# Shaping a minibinder against the enamine deaminase RidA

How can a small protein grip a surface where oily side chains lie among charged ones? Covering nonpolar groups frees them from water, but covering a charge is costly unless it finds a partner. This site on RidA, an enamine deaminase from a Gammaproteobacteria bacterium, presents both kinds, and the binder is a 67-residue miniprotein. Every structure here is a computer model, and every binding outcome is predicted from those models rather than measured.

Target sequence: MLQKITPDGIMKPFNNAYSHGVVIPPDAHVLHISGQIGARSNGVVPEDAEEQAENVWQNVMTILGAADMTALNLVKITAYIVDETVFPFYAAARQRILDGLEPPASTAIFVPRLVLPEWKLEVEVIAASRN

Starting binder: RPSEKEERELQRVIRVIEAMLEVMDPESREKYKKEFEEILESGLSPEELEAALRSLIRKARRDMPIQ

Modelled complex:
């Protein structure tokens, strides 16, 4: 179980949606997940932002599973999102994945664009498991 | 009588608000759900309705989980 850090003396995480820090112990198996875009398994990126957000999380969860990890192993989520109409879909899909869990560290920012114009969000993840 | 395009865009904006409500704390959700329902029941034209809903999205953004 990863230690979560949310100290007194700074603002509380908004809606308990993230932790201020997560400690990776020295013997952990650490997984760095490349930024995931909203592609279906066949490589098609749908126009619909809600589907893209669901696909991102499904892709993240698939990669975690290949490493024998789950959402419990999440350390840090970093999200790059193209506008305010996409963010709620990212947040809703994220919340469903993290339901009932103490959340990881997190950063979300808006960016003017991603590498291709149809990509509406990209999410990179760090995860860890104890050996 | 909204066009197909106007109806699709309106439904897309509605879906955004529904996703916002899903992630809000219960107090904020109740507040913005009430505003959302008032806008939907307002009798506004499709163009005015979309504009009002987009304004609600901007207003409610501050009560979303951030970071």
């Amino acid at each position: 179980m990863l230690q979560k850090i949310t100290p007194d003396g700074i603002m509380k995480p908004f809606n308990n949606a993230y932790s201020h820090g997560v400690v990776i112990p020295p013997d952990a198996h650490v997984l760095h997940i490349s930024g995931q875009i909203g592609a279906r398994s066949n490589g098609v990126v749908p126009e619909d932002a809600e589907e893209q957000a669901e696909n991102v999380w499904q892709n993240v969860m698939t990669i975690l599973g290949a490493a024998d990890m789950t959402a419990l192993n999440l350390v840090k989520i970093t999200a790059y999102i193209v506008d305010e109409t996409v963010f709620p879909f990212y947040a809703a899909a994220r919340q469903r994945i993290l339901d009932g869990l103490e959340p990881p560290a997190s950063t979300a920012i808006f960016v003017p664009r991603l590498v291709l114009p149809e990509w509406k969000l990209e999410v990179e993840v760090i995860a860890a498991s104890r050996n | 009588r909204p066009s197909e395009k106007e109806e699709r865009e309106l439904q897309r904006v509605i879906r955004v608000i529904e996703a916002m409500l899903e992630v809000m704390d219960p107090e904020s959700r109740e507040k913005y759900k009430k505003e959302f329902e008032e806008i939907l029941e307002s009798g506004l034209s499709p163009e005015e309705l979309e504009a009002a809903l987009r304004s609600l999205i901007r207003k409610a953004r501050r009560d979303m989980p951030i970071q």

At the outset, the binder's first helix lies across target residues T85, P88 and F89, while its C-terminal tail reaches F87, F14 and Y18. Each candidate is one mutation of the current lead, initially this starting binder, and is compared with that lead.

## 1. D63->F

How does D63->F stack up against the current lead on predicted binding? Roughly level, so the lead stays. In the binder's tail, aspartate grazes target F14, and phenylalanine only brushes target N15. The ring apparently finds little surface to cover.

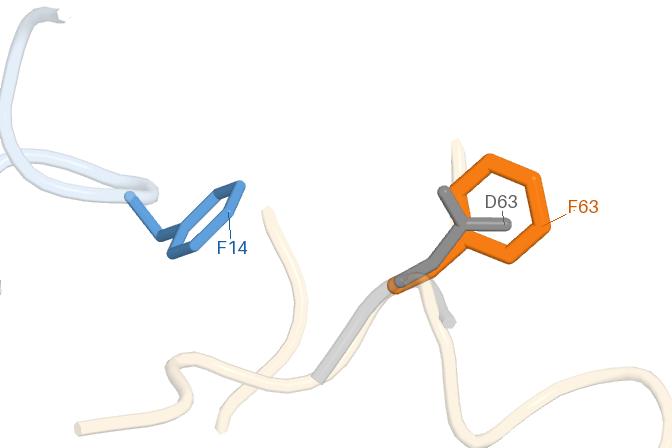
D63->F near target F14, with the old side chain gray, the new one orange and target residues blue. In every panel, a dashed line is a polar contact in that particular model; the discussion ignores those that don't recur across predictions.

## 2. M64->G

If I introduce M64->G, does predicted binding go down? Yes, it drops, and methionine stays. This tail residue rests against target F87 and P88, whereas glycine keeps no lasting contact. Binder R15 gains a salt bridge to target D48, but that seems too little to replace the nonpolar packing.

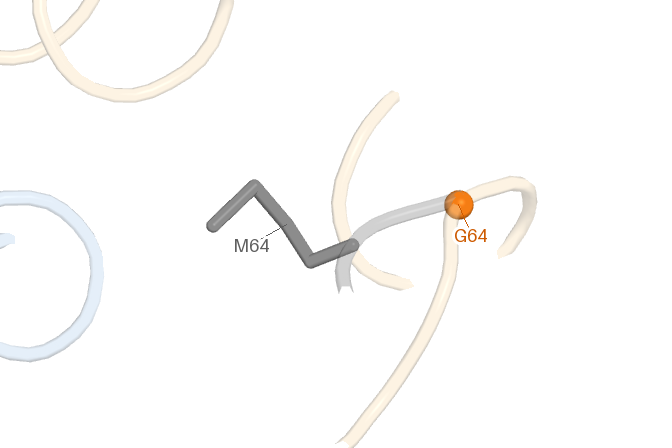
M64->G, with the old binder laid onto the new pose and no target residue close enough to draw.

## 3. D63->E

Would D63->E help or hurt the modeled interaction? Neither, really, and it is set aside. Glutamate keeps the charge but loses the faint touch on target F14. As with phenylalanine, the result suggests that position 63 contributes little.

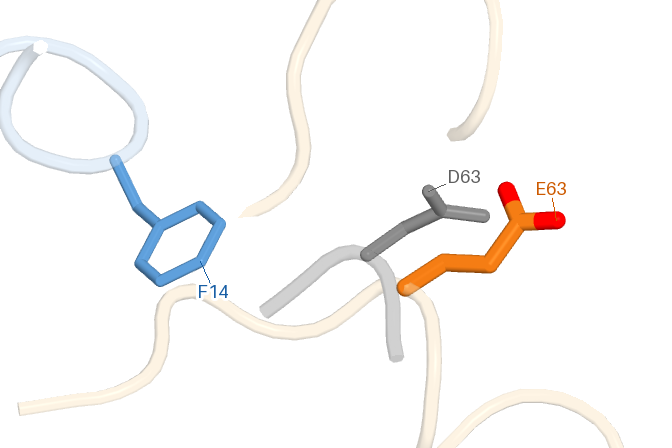
D63->E near target F14.

## 4. Q67->H

Is Q67->H expected to enhance or reduce affinity? Neither is expected, so glutamine remains. At the binder's last position, histidine keeps the contact with target Y18 and adds hydrogen bonding to target S106. Such bonds may only repay the cost of displacing water.

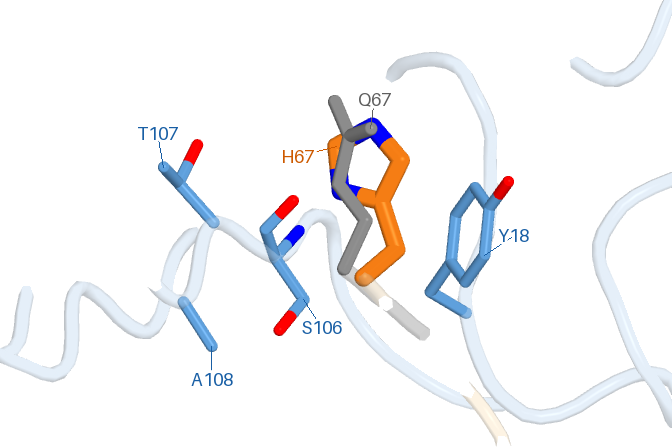
Q67->H with target Y18, S106, T107 and A108.

## 5. I66->L

Where does I66->L stand against the current lead in predicted binding? Ahead, and it becomes the lead. Isoleucine in the tail only skims target F14 and Y18, while leucine settles against F14 and F87. Branching farther from the backbone probably suits these rings better, even though binder M64 loses contact with target P88.

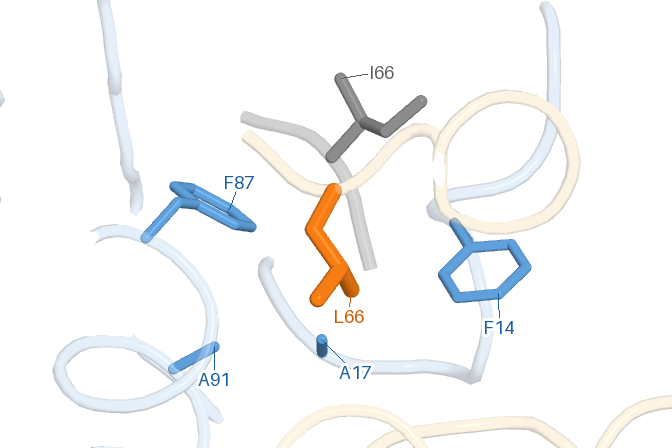
I66->L with target F14, A17, F87 and A91.

## 6. R61->F

If I make R61->F, does predicted binding fall? No, it rises, and the mutation is carried forward. Arginine, on the binder's third helix, lies against target E84 and forms a salt bridge with it. Phenylalanine still meets E84 and also reaches target F87 and F110, while binder M64 regains P88. Covering aromatic surface is plausibly worth more here than the ion pair.

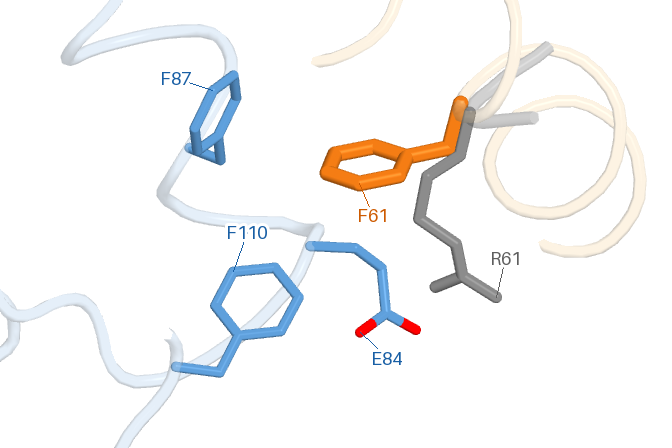
R61->F with target E84, F87 and F110.

## 7. R12->F

Would R12->F help or hurt the predicted interaction? It would help, and it joins the lead. On the first helix, arginine's salt bridge to target E47 gives way to a ring lying against target T85 and F89. This likely extends the nonpolar contact that binder V16 already makes with those residues.

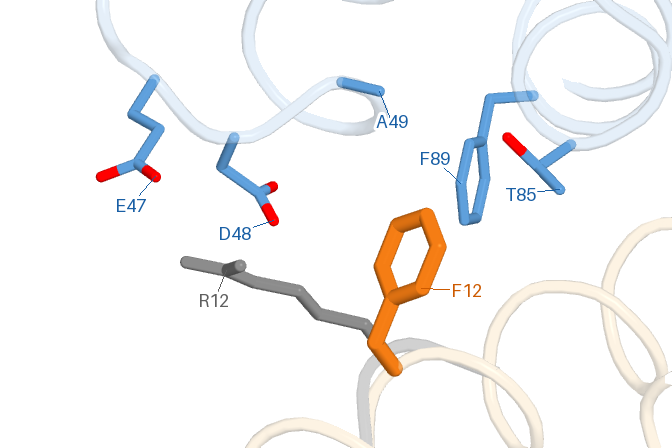
R12->F with target E47, D48, A49, T85 and F89.

## 8. D25->E

Should D25->E be expected to raise or lower affinity? To lower it, so aspartate stays. In the loop after the first helix, glutamate presses against target N15, which aspartate only grazes. Meanwhile binder M64 loses target P88, and binder L66 and Q67 lose target F14. The cost may lie in this loosened tail.

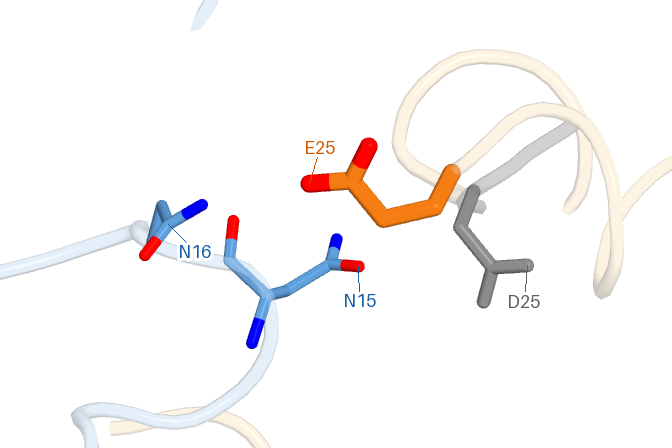
D25->E with target N15 and N16.

## 9. Q11->N

How does Q11->N compare with the current lead on predicted binding? About even, and the lead is unchanged. Neither amide holds a contact with the target from this spot on the first helix, so shortening it presumably matters little.

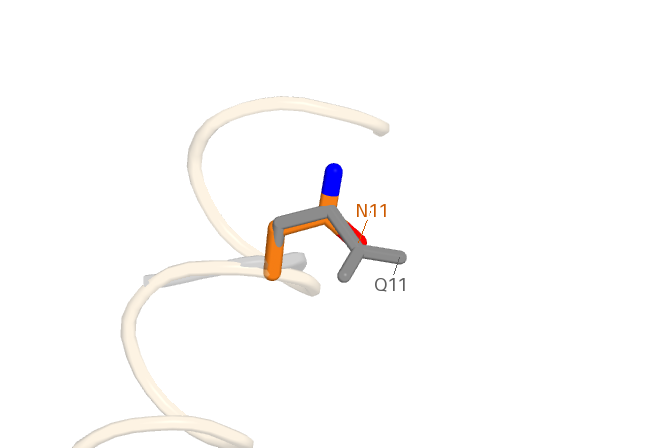
Q11->N, with no target residue close enough to draw.

## 10. L66->P

If I put in L66->P, does modeled binding go down? Yes, sharply, and leucine is kept. Proline meets target F87 instead of F14, binder M64 loses target F87 and P88, and binder Q67 loses F14. A new contact between binder I57 and target E84 does not compensate. Proline's constrained backbone probably bends the tail out of place.

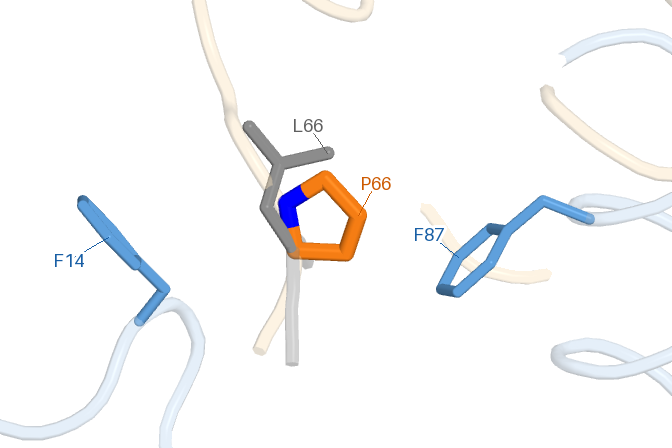
L66->P with target F14 and F87.

## 11. A19->G

Is A19->G predicted to help or hurt the interaction? To hurt it badly, so alanine stays. Its methyl group, on the first helix, nestles against target P88 and F89, whereas glycine only skims P88 and A92. Removing the methyl likely leaves a gap, and glycine may also destabilize the helix.

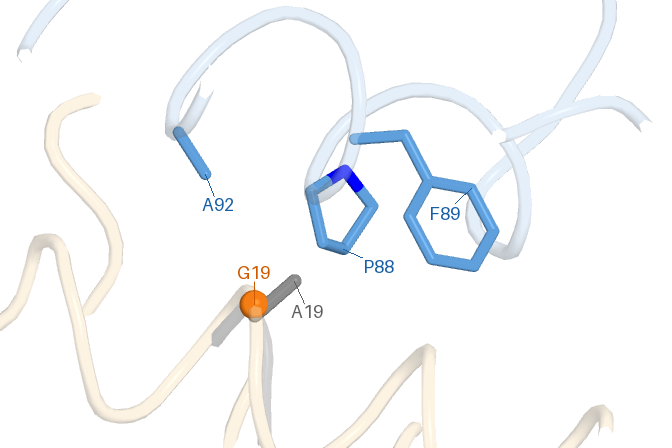
A19->G with target P88, F89 and A92.

## 12. D25->M

Is D25->M expected to strengthen or weaken affinity? Neither, and it is not adopted. Methionine leans on target N15, binder P65 shifts from target F14 to N15, and binder V23 loses its backbone hydrogen bond to N15. Glutamate also reaches N15, so added length alone cannot explain its poorer result. Its charge or its greater disturbance of the tail might.

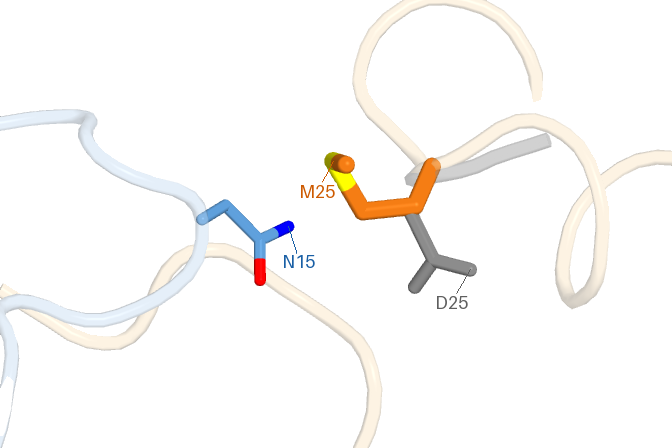
D25->M beside target N15.

## 13. Q67->I

How does Q67->I measure up to the current lead in predicted binding? It falls behind, and glutamine stays. In this lead, Q67 lies against target F14 and Y18, and its backbone hydrogen-bonds to target R94 and S106. Isoleucine merely brushes target A17, F87 and A91.

The pose shifts too: binder I57, F61 and L66 gain contacts, but M64 loses target F87 and P88. Since histidine was tolerated in an earlier lead, a polar side chain may seat the terminus better than a branched, oily one.

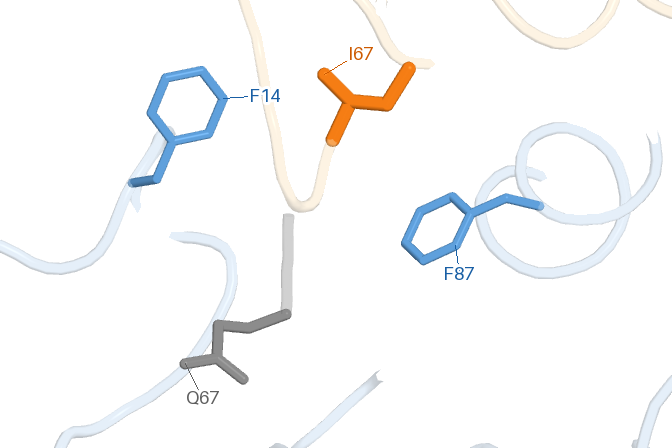
Q67->I with target F14 and F87, the old binder laid onto the new pose.

## 14. M64->F

If I try M64->F, does predicted binding decline? Yes, so methionine is retained. Phenylalanine fails to hold target F87 and P88, and binder Q67 loses target F14. With glycine also worse, the position seems to need both reach and flexibility, which a rigid ring cannot supply.

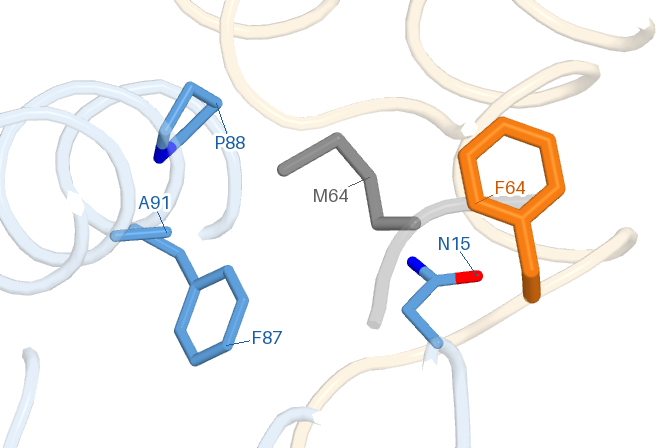
M64->F with target N15, F87, P88 and A91.

## 15. F12->H

Would F12->H help or hurt binding in the model? It would hurt, and the lead keeps phenylalanine. Histidine only grazes target T85 and F89, although binder P65 picks up target N15. Together with the arginine result, this suggests that the patch prefers a nonpolar ring to a polar group.

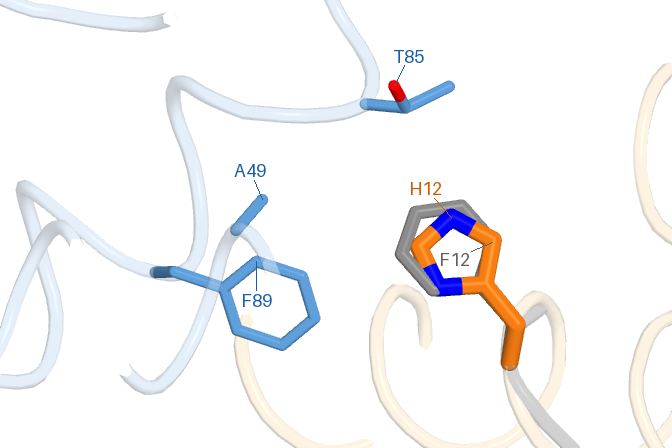
F12->H with target A49, T85 and F89.

## 16. A19->Y

Is A19->Y expected to enhance or reduce affinity? To reduce it greatly, so it is dropped. Tyrosine keeps target P88 and F89, adds A92, and both touches and hydrogen-bonds to E50. Yet binder V16 loses target P88, and binder R15 loses its salt bridge to target D48. The bulky ring probably props the helix away. Given the glycine result, this space appears to fit a methyl group closely.

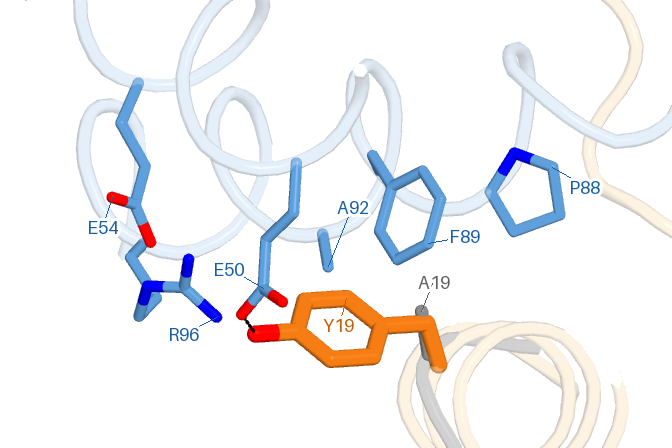
A19->Y with target E50, E54, P88, F89, A92 and R96.

## 17. F61->R

How does F61->R fare against the current lead on predicted binding? It trails, so phenylalanine stays. Restoring arginine recovers the salt bridge to target E84 but gives up F87 and F110. The reversal supports the inference that aromatic packing matters more here, even with F12 now in the binder.

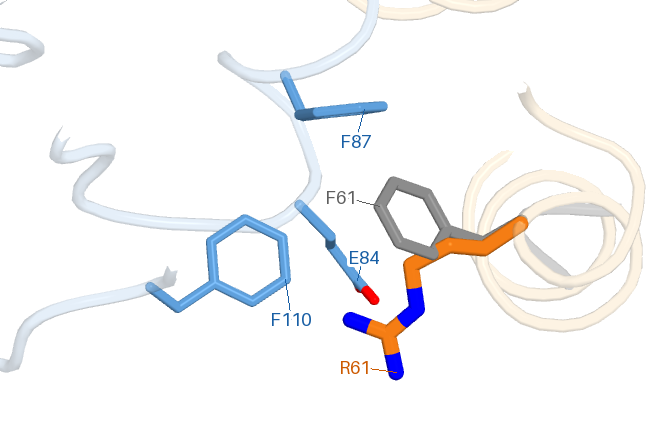
F61->R with target E84, F87 and F110.

## 18. E7->I

If I introduce E7->I, does predicted binding go down? No, it holds steady, and the lead is unchanged. Early in the first helix, neither side chain makes lasting contact with the target, so the added nonpolar surface presumably has nothing to cover.

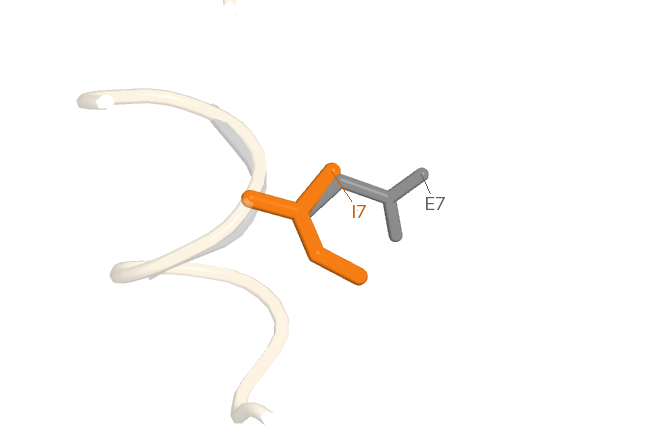
E7->I, with no target residue close enough to draw.

## What does this target want from a binder?

The best design comes from candidate 7 and carries R12->F/R61->F/I66->L. It is predicted to bind far better than the starting binder, and its interface is modeled with confidence.

Final binder: RPSEKEERELQFVIRVIEAMLEVMDPESREKYKKEFEEILESGLSPEELEAALRSLIRKAFRDMPLQ

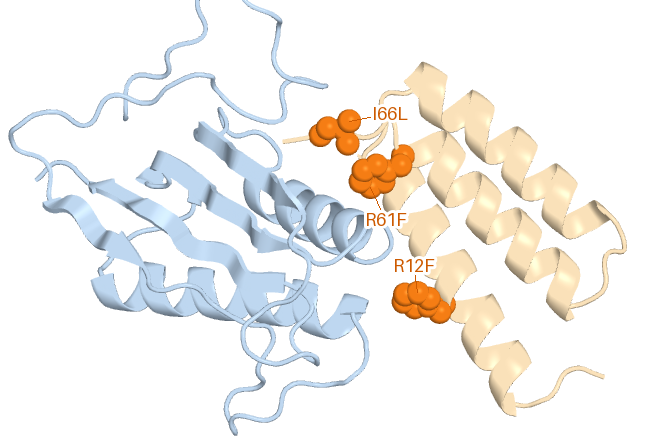
The final complex, with the target pale blue, the binder pale orange and side chains that differ from the start as orange spheres.

On the first helix, the predictions favor a nonpolar ring at binder position 12, against target T85 and F89, and a small alanine at 19, against P88 and F89. Binder V16, M20 and V23 continue this nonpolar face, flanked by salt bridges from R15 to target D48 and E50 and from E22 to target R96. Those five positions are not varied, so their roles rest on modeled contacts alone.

At the other end, the predictions favor phenylalanine at 61 for target F87 and F110, flexible methionine at 64 for F87 and P88, and leucine at 66 for F14, which binder P65 also touches. Position 67 appears to suit a polar residue, glutamine or histidine, near target Y18 and S106.

They disfavor glycine or a large ring at 19 and 64, proline at 66, isoleucine at 67, glutamate at 25, and trading the rings at 12 or 61 for the polar residues tried. The mutations at 7, 11 and 63 make little difference. Overall, the models favor well-fitted nonpolar contacts that leave the helix and tail seated, while an extra hydrogen bond or salt bridge is no guarantee of a gain.